# Editing an antibody Fv against a DUF3800 domain-containing protein

This site on a DUF3800 domain-containing protein from Dehalococcoidia posed a problem of polar chemistry. Its loops and helices presented carboxylates, amides and basic side chains, all costly to take out of water unless a binder supplies replacement partners.

Target: MEKIKALYMFLDESADSTKHRATVDTPSVTLTVVGVSSPEVAIQTAKQLIQEGKAELVELCGACGYRVAKAVYEAVGDQAPVGMTVHQFDNAPKICELIKKWG

Starting Fv: VH: EVQLVESGGGLVQPGGSLRLSCAASGFTISSKHMSWVRQAPGKGLEWVSVILGSGKINYADSVKGRFTISRHNSKNTLYLQMNSLRAEDTAVYYCARPPSRSGVWGQGTTVTVSS VL: DIVMTQSPSFLSASVGDRVTITCRASQGNPYGTHAWYQQKPGKAPKLLIYADSILQSGVPSRFSGSGSGTEFTLTISSLQPEDFATYYCQQYLNDLYITFGQGTKLEIK

In silico complex, binder last:
Amino acid sequence: MEKIKALYMFLDESADSTKHRATVDTPSVTLTVVGVSSPEVAIQTAKQLIQEGKAELVELCGACGYRVAKAVYEAVGDQAPVGMTVHQFDNAPKICELIKKWG
Amino acid sequence: EVQLVESGGGLVQPGGSLRLSCAASGFTISSKHMSWVRQAPGKGLEWVSVILGSGKINYADSVKGRFTISRHNSKNTLYLQMNSLRAEDTAVYYCARPPSRSGVWGQGTTVTVSS
Amino acid sequence: DIVMTQSPSFLSASVGDRVTITCRASQGNPYGTHAWYQQKPGKAPKLLIYADSILQSGVPSRFSGSGSGTEFTLTISSLQPEDFATYYCQQYLNDLYITFGQGTKLEIK
């Protein structure tokens, strides 16, 4: 069974994408998680890992939003599917409280 | 509203030193990307230095070894220490947030290096 | 060192014209991304486009950015009187390597 090589990126301005990454392997999936400091680093990381054959599916955290997801999709969407986490209105109060930790 | 206000510019002789300050308001600079960009009179924009949210720092080759970027988180202020100043360092100095965040620039502070 | 070269360096155009400004890197970097700025005399630069094609909030939709790799463009679809300014491209690589183009001055014909 061939594995799916997935990339999950989360947006965190304090992150260093060369240090804040990890890989989880199962028999059917290799998942690489990368903290990216900016939309520009997200695009660059996706392009690099796809070119290196280390990613063939891209997933984005909810902090990215639609504009960043569109930019990543335009940059690599001909080569890999691009998905994103979305939240519904019932999460909004809890998300707002959580984000206050970052000041 | 996000604002950046530079200060500390002035007239200095070659070989002298200045420290520029950039006071931030409307956000906290801790763990965030901040940069300095300069513009000589009648010339284009030149990137000078960046400090990333991760703590990584980089400088343009023209200022390496002479300039030091730093920040004081409790004062919410970015600094540029400029040593061994040269005539070619004469410029308006801007502090800036990276484009992907707010793209906000300060109004600039003028440094003139002249005998 | 990577040099960002804008073309043209100077452009004269009329209100209503479609204007295109090109920015090229001296060396290929497939991972670099670009931003575009507008600057009027005596003012700080104003961000227009970032991450190649994302329009900054508050910037009119007549501005657009496109391109990849070594060549990026800024297009103004229908030039307005307030658009006469100097335009700069900027390349980012890993947020640490930052370079501006030399600028393009856009004047009224």

Every structure here, and every verdict on whether binding rose, fell or held, came from computation rather than measurement. Numbering is sequential along each chain, and each candidate was built on the incumbent, the best design so far.

## Heavy-chain H33W and R101S

The predicted affinity of the heavy-chain H33W/R101S candidate came out far behind the incumbent's. H33 had hydrogen-bonded to target E13 and S37, while R101 had salt-bridged E13. Adding bulk and removing charge may have disrupted that polar cluster, but no reliable pose emerged.

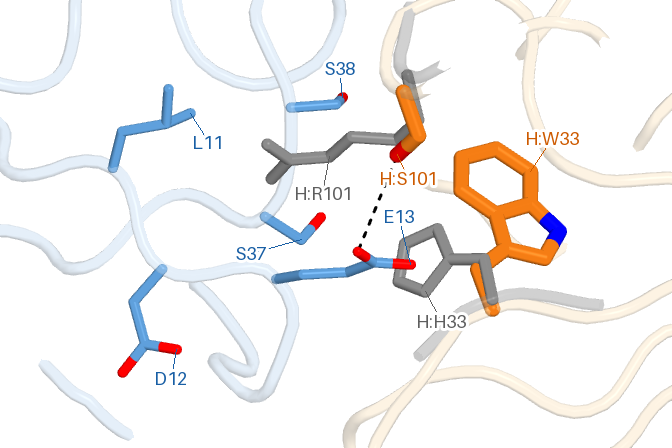
Heavy-chain H33W and R101S near target E13 and S37, with old side chains gray, new ones orange and target residues blue. Each close-up shows one of several predicted models, with close polar atoms joined by dashes; only those that persist from model to model count as bonds in the text.

## Heavy-chain S31G and R101S

Heavy-chain S31G with R101S likely made the binder neither tighter nor looser, so the incumbent stayed. S101 replaced the salt bridge to target E13 with a hydrogen bond, and G31 turned a glancing contact into a backbone hydrogen bond with target S14. The arginine thus seemed dispensable, at least alongside G31.

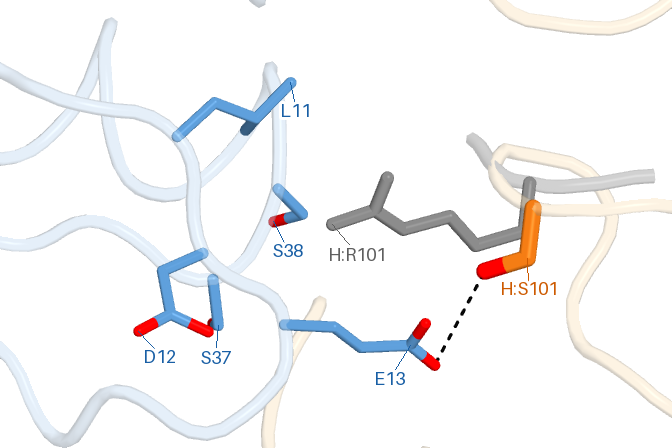
Heavy-chain R101S near target E13 and S37.

## Heavy-chain S54T and S100G

Modeled together, heavy-chain S54T and S100G appeared to impair binding. S54 had rested against target D16, and S100 had touched target P39 and hydrogen-bonded to E40. Glycine removes that hydroxyl and loosens the loop, a plausible cost, though the candidate's placement was uncertain.

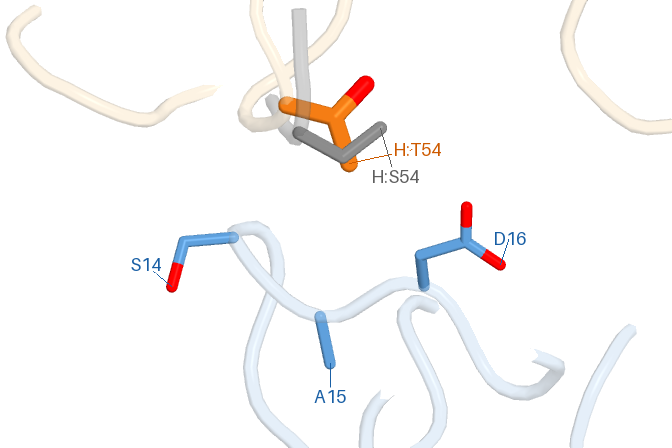
Heavy-chain S54T near target D16.

## Heavy-chain S31D and S54T

In predicted affinity, heavy-chain S31D/S54T trailed the incumbent badly, with no dependable pose. S31 had grazed target E13 and S14, so aspartate may have met repulsion. S54T had now featured in both this loss and the last, but never alone.

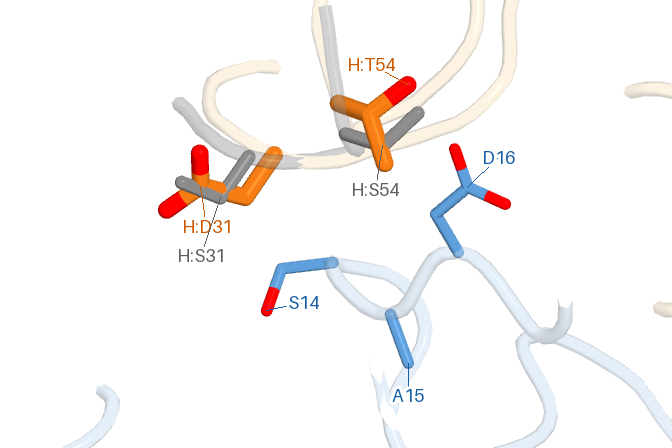
Heavy-chain S31D and S54T near target S14 and D16.

## Heavy-chain H33Y and light-chain Y31E

Heavy-chain H33Y with light-chain Y31E likely made a much looser binder. Light-chain Y31 had lain across target Q44, K47 and Q48 and hydrogen-bonded to Q51. Glutamate lacks that broad face, while tyrosine, like tryptophan earlier, may have crowded heavy-chain position 33. The new contacts could not be established.

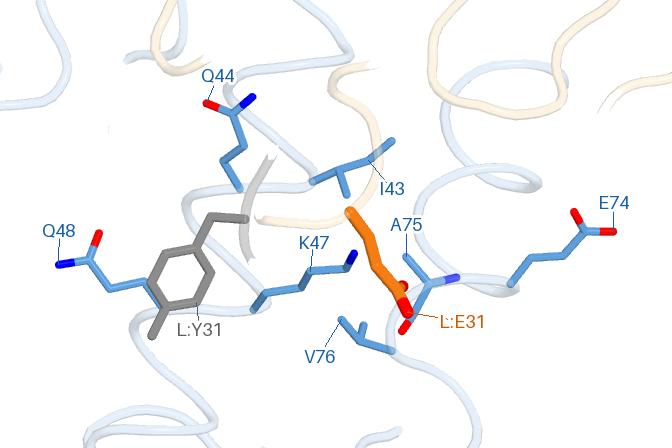
Light-chain Y31E, laid onto the earlier design's pose, near target Q44, K47 and Q48.

## Heavy-chain R97M and light-chain Y31F

The model of heavy-chain R97M with light-chain Y31F suggested impaired binding. Methionine could not keep R97's salt bridge to target E13, and phenylalanine lacked the hydroxyl suited to target Q51. Either loss could have mattered, and no trustworthy pose distinguished them.

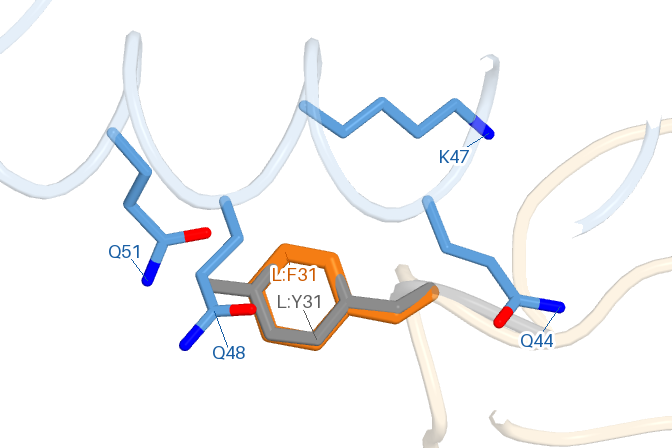
Light-chain Y31F near target Q44, K47, Q48 and Q51.

## Heavy-chain P98K and light-chain D95F

Computed affinity for heavy-chain P98K with light-chain D95F fell far behind. D95 had hydrogen-bonded to target S37 and S38 despite sitting near the like-charged E40, and P98 had only brushed target E13. Losing those bonds or proline's rigidity may have outweighed any electrostatic relief, though the pose was unresolved.

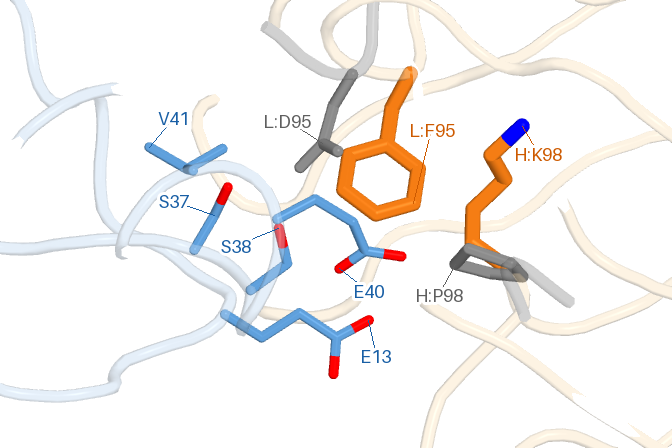
Heavy-chain P98K and light-chain D95F near target E13, S37, S38 and E40.

## Light-chain Y92S and L93Y

Light-chain Y92S with L93Y likely made a tighter binder, and this candidate became the incumbent. Position 92 kept its backbone hydrogen bond to target Q44, which position 93 still only skimmed. Elsewhere, light-chain T33 gained contact with target Q44, and I54 with target V68. The edited residues' own contacts did not explain the gain.

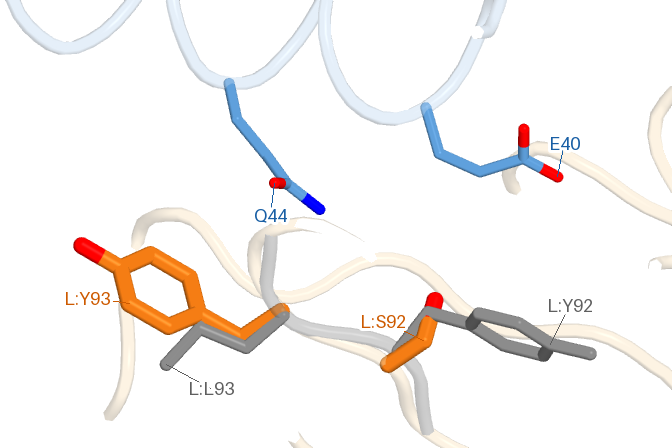
Light-chain Y92S and L93Y near target E40 and Q44.

## Heavy-chain P99H and light-chain Q56F

Modeled as a pair, heavy-chain P99H and light-chain Q56F appeared to enhance binding, and both were carried forward. P99 had scarcely reached target E40, whereas H99 sat against target E13 and hydrogen-bonded to the S37 backbone. Light-chain position 56 made no lasting contact before or after. Histidine's polar ring offered a possible explanation, but it was not tested alone.

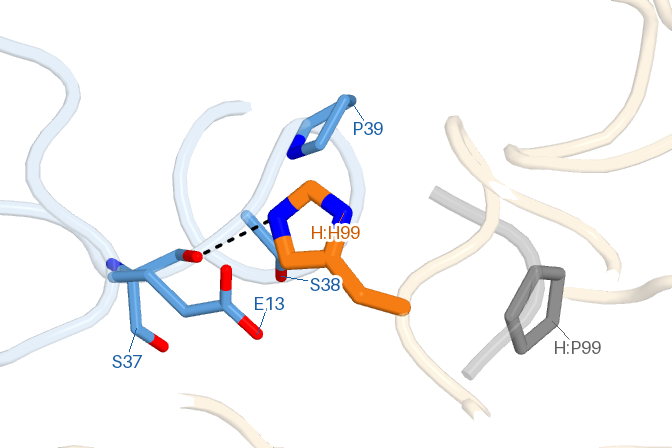
Heavy-chain P99H near target E13 and S37, with the old binder laid onto the new pose.

## Light-chain S92W and N94T

The predicted affinity of light-chain S92W/N94T came out behind the incumbent's. Both positions kept their backbone bonds to target Q44, and W92 added contact with target S38 and E40. However, light-chain Y31 lost its backbone bond to Q44, and D95 its bond to S38. The large ring may have displaced its neighbors.

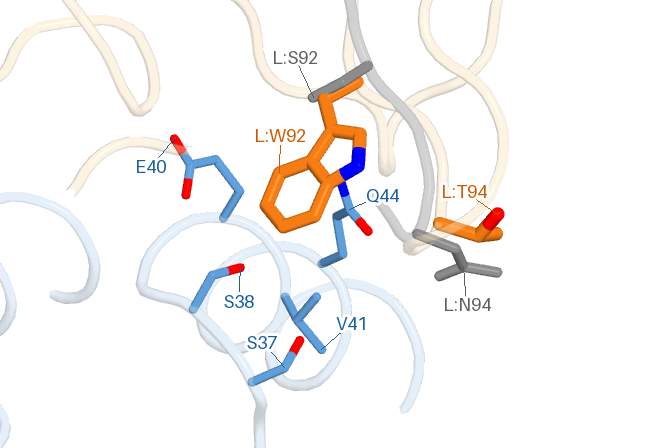
Light-chain S92W and N94T near target S38, E40 and Q44.

## Light-chain G32A and A51P

Light-chain G32A with A51P likely tightened binding, giving a new incumbent. A32 lost glycine's faint contact with target Q44. P51 gave up alanine's contacts with target E40, including a backbone hydrogen bond, and nestled against target P39, I43 and A71, nonpolar company that suits a proline ring.

Light-chain Y50 and S92 gained hydrogen bonds to E40, while heavy-chain H33 lost its bond to target S37 and light-chain Y31 its backbone bond to Q44. The benefit may have come from this wider resettling.

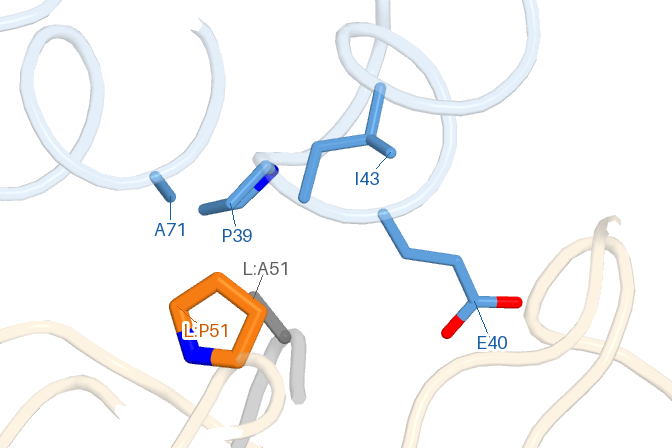
Light-chain A51P near target P39, E40, I43 and A71.

## Heavy-chain K32E and light-chain Y93D

In the model, heavy-chain K32E with light-chain Y93D appeared to impair binding severely, leaving no credible pose. K32 had lain against target E13 and hydrogen-bonded to the W102 backbone, and Y93's backbone had by then bonded to target E40. Both edits put negative charge near a glutamate, making repulsion a reasonable inference.

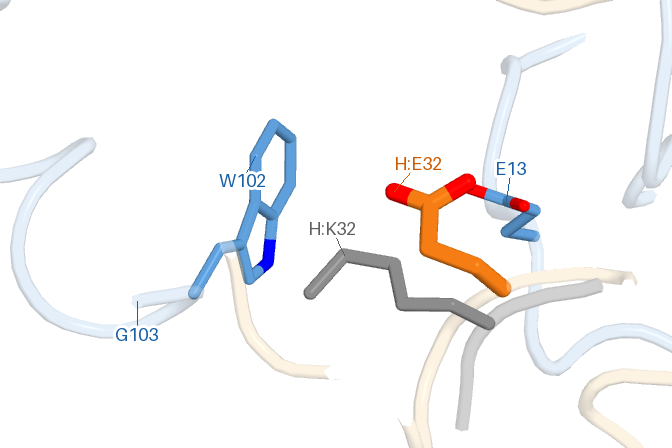
Heavy-chain K32E, laid onto the earlier design's pose, near target E13 and W102.

## Heavy-chain G53T and light-chain L55F

Predicted affinity for heavy-chain G53T with light-chain L55F came out far behind. G53 had lightly touched target E13 and S14, and L55's backbone had hydrogen-bonded to target R67. Either larger side chain might have distorted its loop, but the pose was too uncertain to tell.

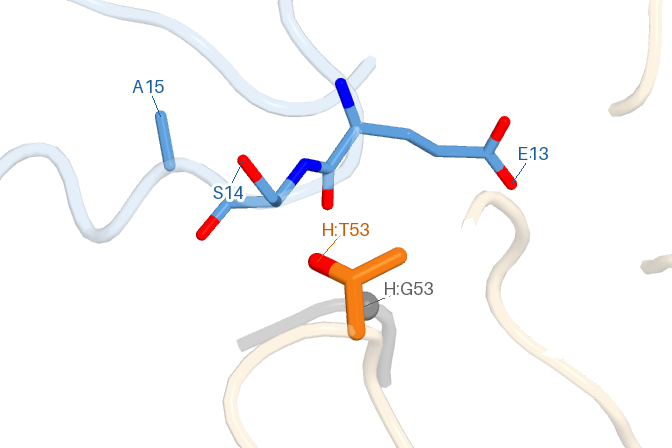
Heavy-chain G53T, laid onto the earlier design's pose, near target E13 and S14.

## Heavy-chain G53N and light-chain P30D

Heavy-chain G53N with light-chain P30D likely made a far looser binder, again without a reliable pose. Position 53 may have needed glycine's small size or backbone freedom. Alternatively, replacing P30 may have relaxed the backbone that hydrogen-bonded to target K47.

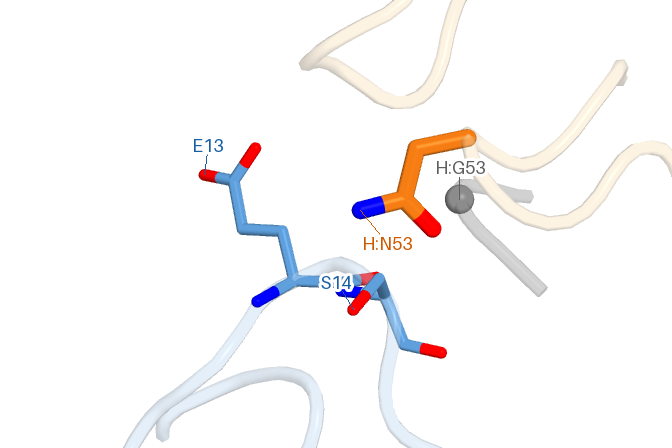
Heavy-chain G53N near target E13 and S14.

## Light-chain Y31K and S92K

Modeled together, light-chain Y31K and S92K appeared to impair binding greatly. K92 upgraded serine's hydrogen bond with target E40 to a salt bridge, but light-chain Y50 lost its bond to the E40 backbone. K31 touched only target Q44, abandoning tyrosine's contacts with K47, Q48 and Q51. The new ion pair apparently could not offset those losses.

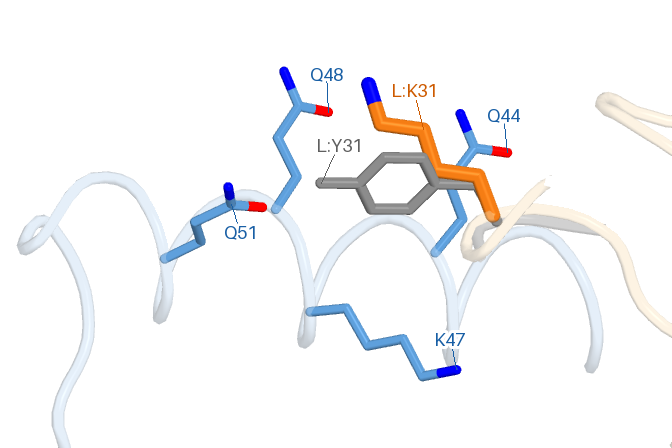
Light-chain Y31K near target Q44, K47, Q48 and Q51.

## The resulting design

The best design carried heavy-chain P99H and light-chain G32A, A51P, Q56F, Y92S and L93Y. Its predicted binding was far better than the start's, with moderate confidence in the interface. Heavy-chain H99's earlier contacts did not persist in this model.

Final Fv: VH: EVQLVESGGGLVQPGGSLRLSCAASGFTISSKHMSWVRQAPGKGLEWVSVILGSGKINYADSVKGRFTISRHNSKNTLYLQMNSLRAEDTAVYYCARPHSRSGVWGQGTTVTVSS VL: DIVMTQSPSFLSASVGDRVTITCRASQGNPYATHAWYQQKPGKAPKLLIYPDSILFSGVPSRFSGSGSGTEFTLTISSLQPEDFATYYCQQSYNDLYITFGQGTKLEIK

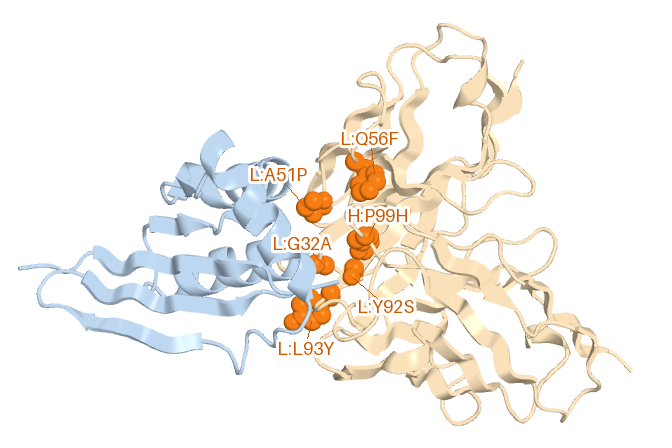
The final complex, with the target pale blue, the binder pale orange and side chains differing from the start as orange spheres.

## What this target wants

Because edits came in pairs, the preferences at individual positions remained inferences. Around target E13 and D16, the predictions favored keeping basic heavy-chain K32, K56 and R97, along with H33 and a glycine at 53.

Along the target's helices, they favored light-chain Y31, with its ring over Q44, K47 and Q48 and its hydroxyl available to Q51. Compact, nonpolar light-chain P51 suited target P39, I43 and A71, with light-chain I54 covering target R67, K70 and A71. Near target S37, S38 and E40, they favored small, polar light-chain side chains: S92, N94 and D95.

The predictions disfavored new acids near target E13 or E40, larger residues at heavy-chain 33 and 53 or light-chain 92, and every tested replacement of light-chain Y31.